The target was a YpoC-like domain-containing protein from Bacillales, and the sequence used may represent just one domain of it. Its binding site was a mostly helical surface, bordered by loops, that mixed aromatic, polar and charged side chains.

Target sequence: MPIDGKRFDKEALSPYFTDWETKRETIEALYAQKDKRAAEKMRDAVEMYERLLELGGVETDVRSGREVYRLSPLNGDERLEFVKAKLTSHYAYVQLDALFGEMKKKAARLAVRLK

The binder was a nanobody of 122 residues, with this starting sequence: QVQLQESGGGLVQAGGSLRLSCAVSGSIFTLLAMDWYRQAPGKQRELVASLTPFGSTNYADSVKGRFTITRDNAKNTVYLQMNSLKPEDTAVYYCHALDVDDGFDGEEYDYWGQGTQVTVSS

Backbone model:
């Protein structure tokens, strides 16, 4: 469901954030056990994160003039690249969890601004 | 060639504070992901705190809200600030690093310090 520039439906995103919270403790435990399934579950979580970026829509960045995802955290592209490159490492989980948390805060802020 | 040297351990009363330091040499510090681990007598080594090169952090539930991991890139040093210490925090604390620019050849180049003893008395 597309979100236009005048409105932002935070409720459409809530199931994705809830799903991450449900899965994150399992993923953390898998890394602690050095279980290879951690990387597979992290790959699925990255896909979910990317869907959230799309659902949040885009805006024109005033400084660069480029189109950017409205929900992307600061340095989000570089940080996500790190996650994808290090899926076998618990550091990927630490980074992705931070990205989800920052995105959730941005979504809340955007919902208030566009009400 | 990468060396990690912990310091700042010691004896402290319950409720007190300590700051551990981990000095890093022999690598580009800003490219390292850093952890603190601890190992109490008769127990397995457990992860306490993690820090990515981008500043993202995570903590074990047992220390969340009491411990803070930070880095000082100018001093090539990682810190663990430990507040509201409990006897259960008594352990040898180890600094651990992973170089995030390592190749994808399947070899993991991680580094460990020698450890520093923290003892929390009742």
């Amino acid at each position: 469901m597309p979100i236009d520039g005048k409105r932002f439906d935070k409720e459409a995103l809530s199931p994705y954030f809830t799903d991450w919270e449900t899965k994150r403790e399992t993923i953390e435990a898998l890394y602690a056990q050095k279980d290879k399934r951690a990387a597979e579950k992290m790959r699925d979580a990255v896909e979910m994160y990317e869907r959230l970026l799309e659902l949040g829509g885009v805006e024109t960045d005033v400084r660069s003039g480029r189109e950017v995802y409205r929900l992307s955290p600061l340095n989000g592209d570089e940080r996500l690249e790190f996650v994808k490159a290090k899926l076998t490492s618990h550091y990927a989980y630490v980074q992705l969890d931070a990205l989800f948390g920052e995105m959730k805060k941005k979504a809340a802020r955007l919902a208030v601004r566009l009400k | 060639q990468v060396q990690l040297q912990e310091s700042g351990g010691g004896l402290v009363q319950a409720g007190g504070s300590l700051r551990l330091s981990c000095a890093v040499s022999g690598s580009i510090f800003t490219l390292l992901a850093m952890d603190w681990y601890r190992q109490a007598p008769g127990k397995q080594r457990e992860l306490v705190a993690s820090l990515t090169p981008f500043g993202s952090t995570n903590y074990a539930d047992s220390v969340k809200g009491r411990f803070t991991i930070t880095r000082d890139n100018a001093k090539n040093t990682v810190y663990l600030q430990m507040n509201s210490l409990k006897p259960e925090d008594t352990a040898v604390y180890y600094c651990h690093a992973l170089d995030v620019d390592d190749g994808f050849d399947g070899e993991e180049y991680d580094y460990w310090g020698q450890g520093t003893q923290v003892t929390v008395s009742s």

All structures and changes in binding described here came from computational prediction, not from experiment. Residues are numbered sequentially along each chain, without an antibody numbering scheme.

In the starting model, the binder's CDR1 met target His90 and Tyr91, while CDR2 lay across Glu78, Arg79, Phe82, Val94 and Gln95 and reached Glu28. CDR3 touched Tyr91, Phe82 and Lys86. Each candidate carried one edit and was compared with the parent, meaning the best design up to that point.

The first candidate changed Ala33 to Leu in CDR1, where the alanine packed against target Tyr91. This edit was predicted to weaken binding greatly. No reliable bound arrangement emerged, so new contacts could not be assigned. A methyl group already reached the tyrosine, and the larger leucine probably had no room.

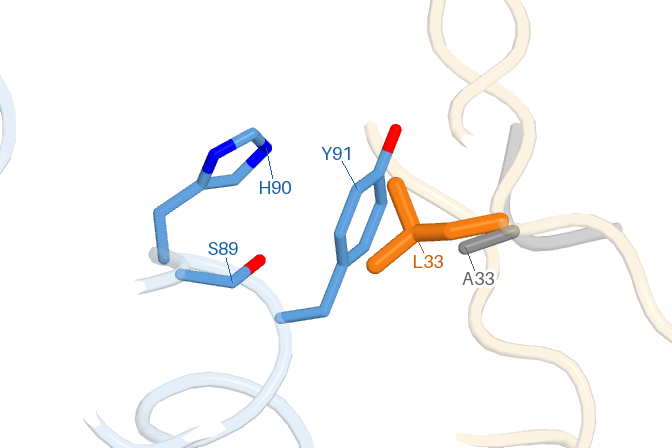
Ala33 to Leu, overlaid on the parent's pose near target Ser89, His90 and Tyr91, with the old side chain gray, the new one orange and target residues blue. In every panel, a dashed line is a polar contact in that particular model; the discussion ignores those that don't recur across predictions.

In CDR2, Phe54 rested against target Glu78, Arg79, Phe82 and Gln95. When it was changed to Leu, predicted affinity was far lower, and the binder's placement became uncertain. Leucine kept the hydrophobic character, but it presumably could not reproduce the fit of a flat ring among these side chains.

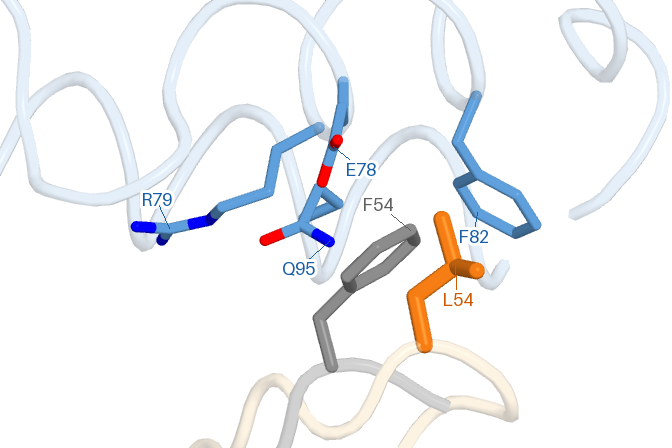
Phe54 to Leu, with target Glu78, Arg79, Phe82 and Gln95.

The next edit, Val100 to Ile, lengthened a CDR3 residue that packed against target Phe82 and hydrogen-bonded to Lys86 through the backbone. Predicted affinity was essentially unchanged, and the parent was kept. Isoleucine packed against both target residues but lacked the hydrogen bond, so the gain and loss may have cancelled.

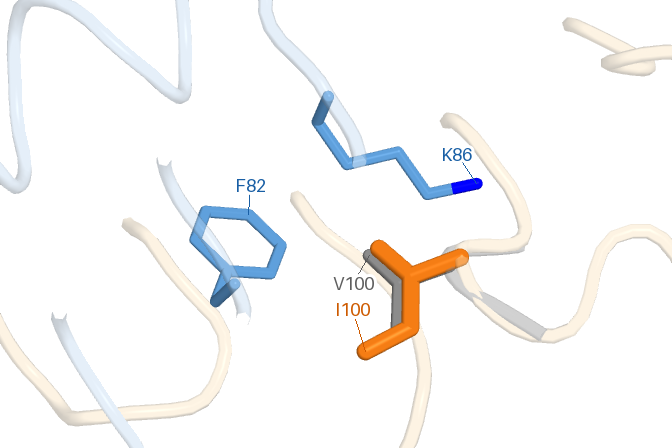
Val100 to Ile, with target Phe82 and Lys86.

Another candidate changed Phe104 to Thr, at a CDR3 position with no consistent target contact. The edit was expected to enhance affinity, and this candidate became the parent. Threonine made no lasting contact either, although binder Val100 exchanged its backbone hydrogen bond to target Lys86 for packing against that residue. These contacts did not explain the gain, which may have reflected a change in how the loop settled.

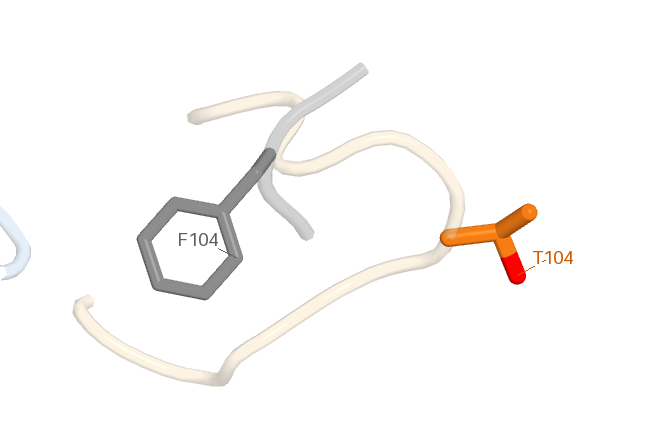
Phe104 to Thr, with the earlier binder overlaid on the new pose and no target residue near enough to show.

With Thr104 in place, Pro53 was changed to Met. This CDR2 proline had packed against target Phe82. The edit was predicted to diminish binding sharply, and the model offered no dependable complex. Proline is compact and restrains the backbone, so losing it may have disturbed both its own contact and the placement of neighboring Phe54.

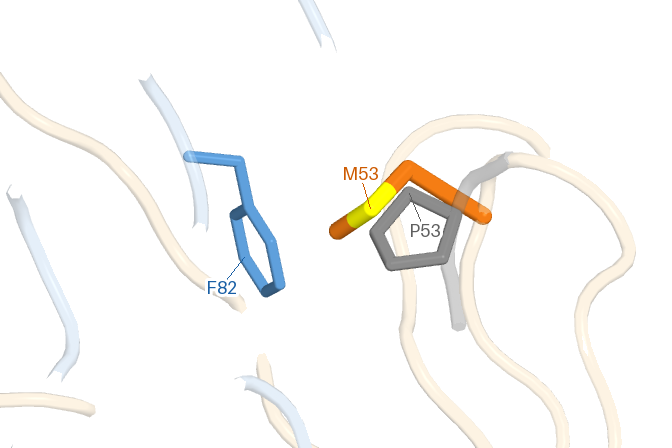
Pro53 to Met, with target Phe82.

Ser50, also in CDR2, only grazed target His90 and Val94. Changing it to Gln was expected to reduce affinity substantially and left the binding pose unresolved. The light contact need not have meant spare room: serine may have occupied a gap too narrow for glutamine.

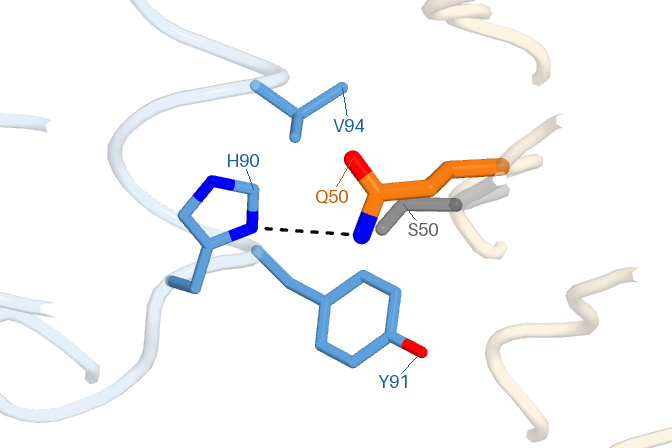
Ser50 to Gln, with target His90, Tyr91 and Val94.

A further candidate changed Pro53 to Asp, again replacing the ring that lay against target Phe82. Predicted affinity was much lower, with no trustworthy pose. A carboxylate is a poor partner for an aromatic face, but uncharged methionine had also fared badly. The likelier common cause was the loss of proline's shape and rigidity.

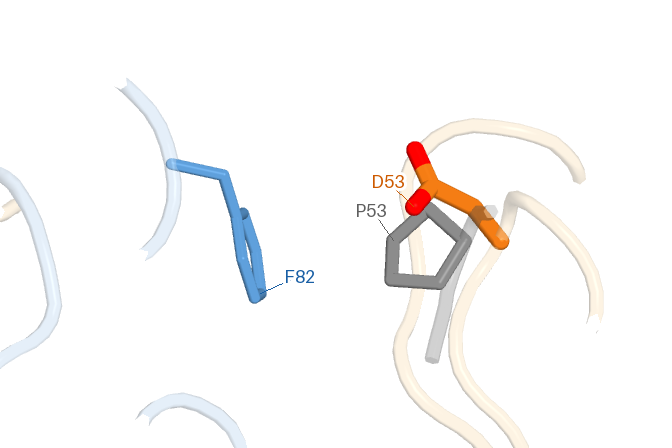
Pro53 to Asp, overlaid on the parent's pose beside target Phe82.

In CDR3, Glu108 was changed to Val. The glutamate had made only marginal contact with target Lys86 and Thr88. This edit was predicted to weaken binding considerably, and valine formed no persistent contact with the target. So faint an interaction did not readily account for the loss, though the negative charge may have attracted Lys86 from a distance or helped to organize the loop.

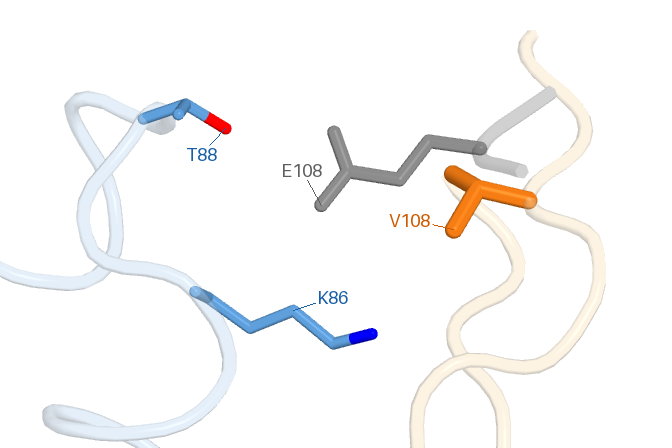
Glu108 to Val, with target Lys86 and Thr88.

Leu98 to Lys altered the CDR3 residue that packed against target Tyr91. The candidate was expected to have greatly reduced affinity, and it could not be placed on the target with confidence. The edit probably traded a well-fitted hydrophobic contact for a charged group that was costly to shield from water.

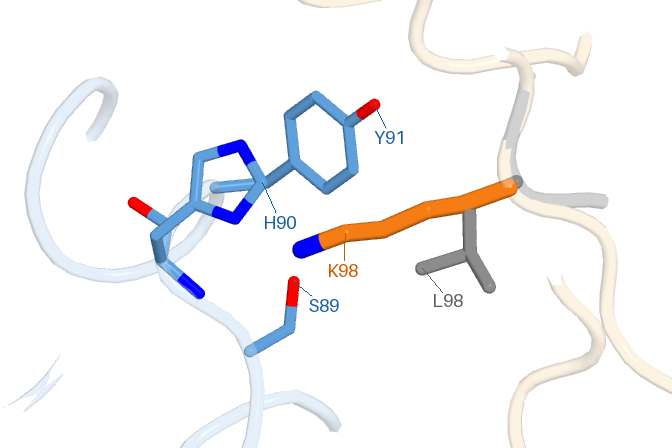
Leu98 to Lys, overlaid on the parent's pose near target Ser89, His90 and Tyr91.

The following candidate changed Ser50 to Arg, at the position that brushed target His90 and Val94. Binding was predicted to weaken severely, and again no convincing complex formed. Arginine and glutamine differ in charge but are both much longer than serine, which pointed to crowding as the shared problem.

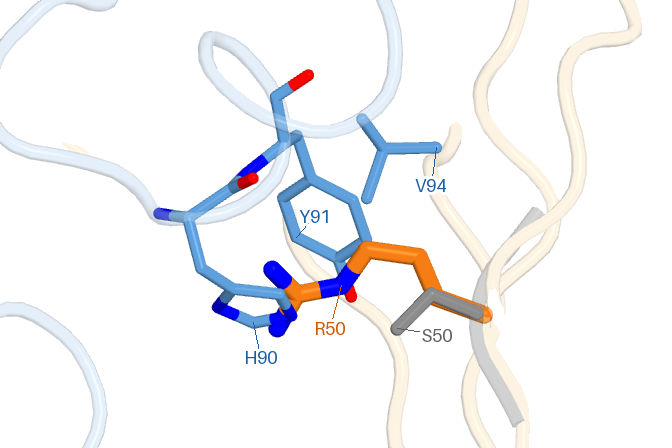
Ser50 to Arg, overlaid on the parent's pose near target His90, Tyr91 and Val94.

Ala33 was then changed to Gly. In the parent, this alanine both packed against target Tyr91 and formed a backbone hydrogen bond with it. The edit was predicted to boost binding, and the candidate, carrying Gly33 and Thr104, became the new parent. Glycine kept the hydrogen bond and gave up the packing, while neighboring Leu32 gained contacts with target Lys86 and Tyr91. Elsewhere, binder Val100 lost its contact with target Phe82, and framework Lys64 came near the like-charged target Arg24. Removing the methyl group may have let CDR1 settle closer, consistent with the poor result for leucine at this position.

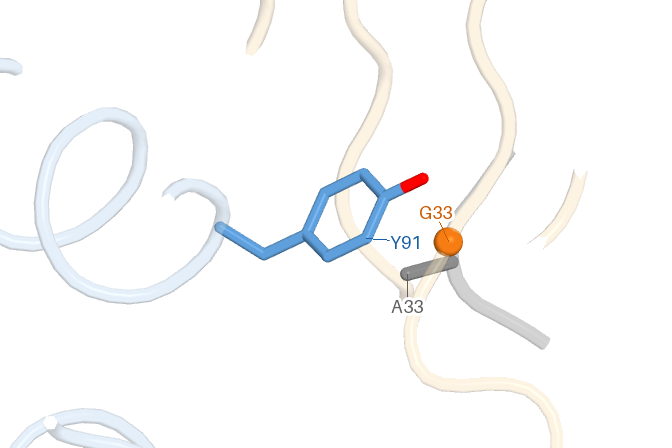
Ala33 to Gly, with target Tyr91.

On this parent, Phe54 was changed to Trp, replacing the ring that contacted target Glu78, Arg79, Phe82 and Gln95. Predicted affinity fell steeply, and no pose was well supported. Since both the smaller leucine and the larger tryptophan were disfavored, the site appeared to require phenylalanine's particular size and shape.

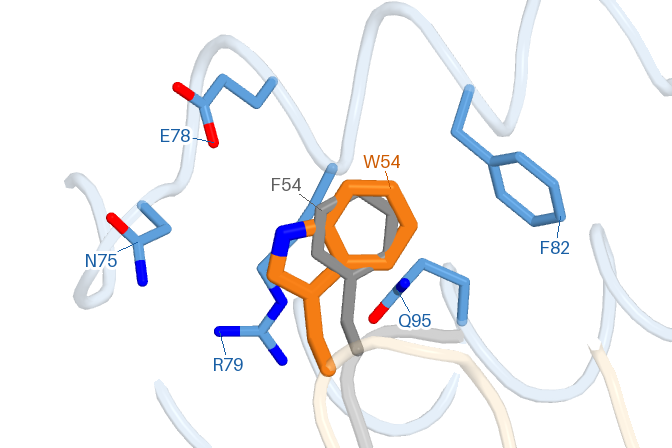
Phe54 to Trp, with target Asn75, Glu78, Arg79, Phe82 and Gln95.

Asn58 in CDR2 hydrogen-bonded to target Glu28 and packed against Val94. Changing it to Leu was expected to leave affinity about the same, so the edit was not carried forward. Leucine lost the hydrogen bond but packed against Tyr93 as well as Val94, and binder Lys64 no longer lay close to target Arg24. The added packing and reduced repulsion plausibly offset the missing polar contact.

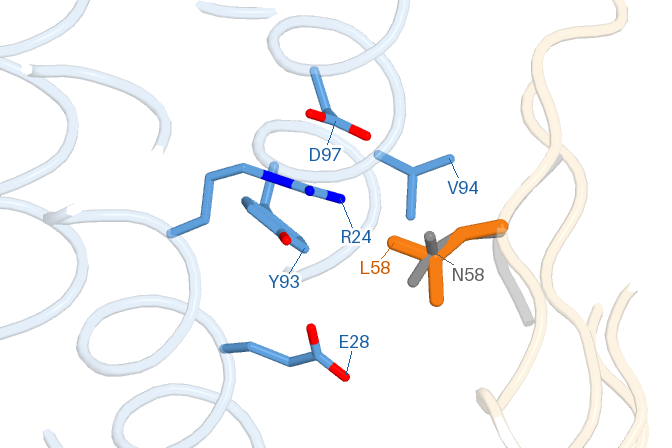
Asn58 to Leu, with target Arg24, Glu28, Tyr93, Val94 and Asp97.

Another CDR2 edit was Thr52 to Met. The threonine packed against target Val94 and Gln95 and also hydrogen-bonded to Gln95. The change was predicted to diminish binding heavily, leaving no credible bound structure. Methionine lacks the hydroxyl group and is longer, so it probably sacrificed the hydrogen bond while crowding the helix.

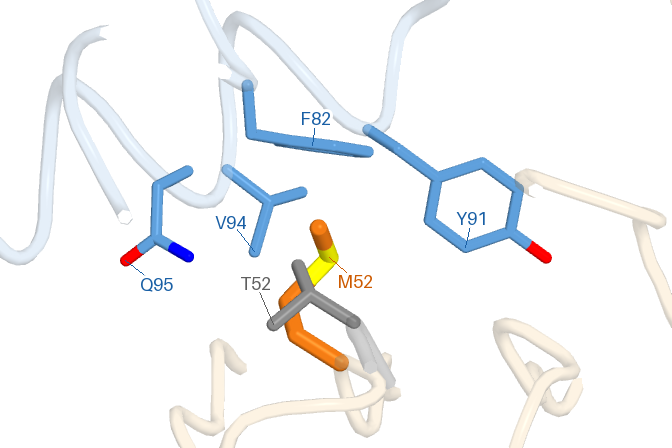
Thr52 to Met, with target Phe82, Tyr91, Val94 and Gln95.

The same contacts with target Val94 and Gln95 were at stake when Thr52 was changed to Trp. Here too, predicted affinity was far lower and the pose was uncertain. Together, the two substitutions suggested a tight space suited to a short, hydroxyl-bearing side chain, although they did not separate the effects of size and hydrogen bonding.

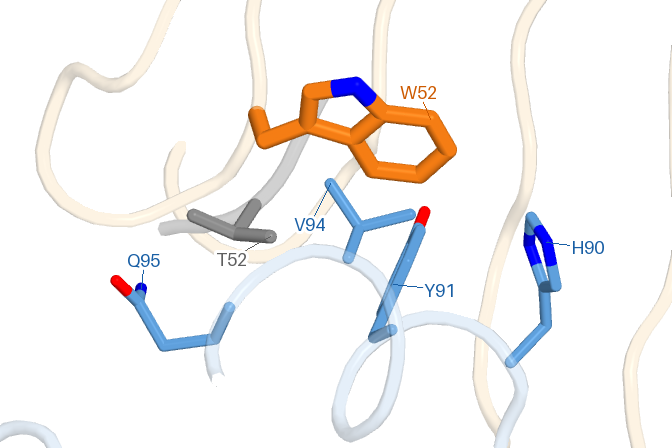
Thr52 to Trp, with target His90, Tyr91, Val94 and Gln95.

In CDR1, Asp35 hydrogen-bonded to target His90 and Tyr91 and packed against the tyrosine. Changing it to Asn was expected to reduce affinity drastically, and the binder found no well-defined position. The two side chains are nearly equal in size, but asparagine removes the charge and replaces an accepting oxygen with a donor group. The target's histidine and tyrosine therefore seemed to need the carboxylate itself.

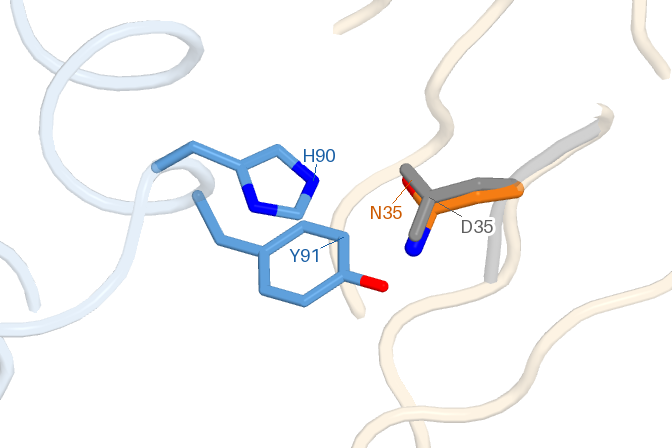
Asp35 to Asn, overlaid on the parent's pose beside target His90 and Tyr91.

The best design overall combined Phe104 to Thr with Ala33 to Gly. Its predicted affinity was far higher than that of the starting nanobody, although its modelled interface was only moderately certain. Two like-charge pairs remained, placing framework Asp61 near target Glu25 and Lys64 near target Arg24.

Final sequence: QVQLQESGGGLVQAGGSLRLSCAVSGSIFTLLGMDWYRQAPGKQRELVASLTPFGSTNYADSVKGRFTITRDNAKNTVYLQMNSLKPEDTAVYYCHALDVDDGTDGEEYDYWGQGTQVTVSS

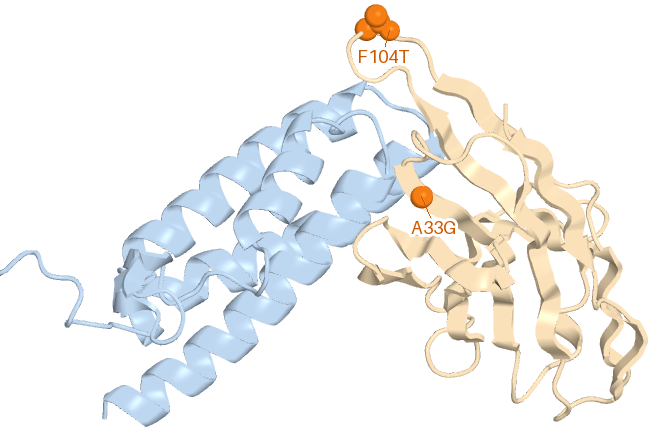
The whole final complex, with the target pale blue, the binder pale orange and side chains that differ from the start shown as orange spheres.

Taken together, the predictions favored a close fit around two parts of the target. At target His90 and Tyr91, they favored a carboxylate at binder position 35, a hydrophobic leucine at 98, a small serine at 50 and glycine at 33, with Leu32 packing alongside. Across target Phe82, Val94, Gln95 and their neighbors, they favored the short hydroxyl-bearing Thr52, rigid Pro53 and the phenyl ring of Phe54, with Ser56 adding a hydrogen bond to Gln95. Binder position 58 accepted asparagine or leucine, and position 100 valine or isoleucine. In CDR3, threonine was preferred to phenylalanine at 104 and glutamate to valine at 108, for reasons the contacts left unclear. The changes to avoid, by these predictions, were added bulk at 33, 50 or 52, replacement of Pro53 or Phe54, a positive charge at 98, and loss of the acidic side chain at 35 or 108.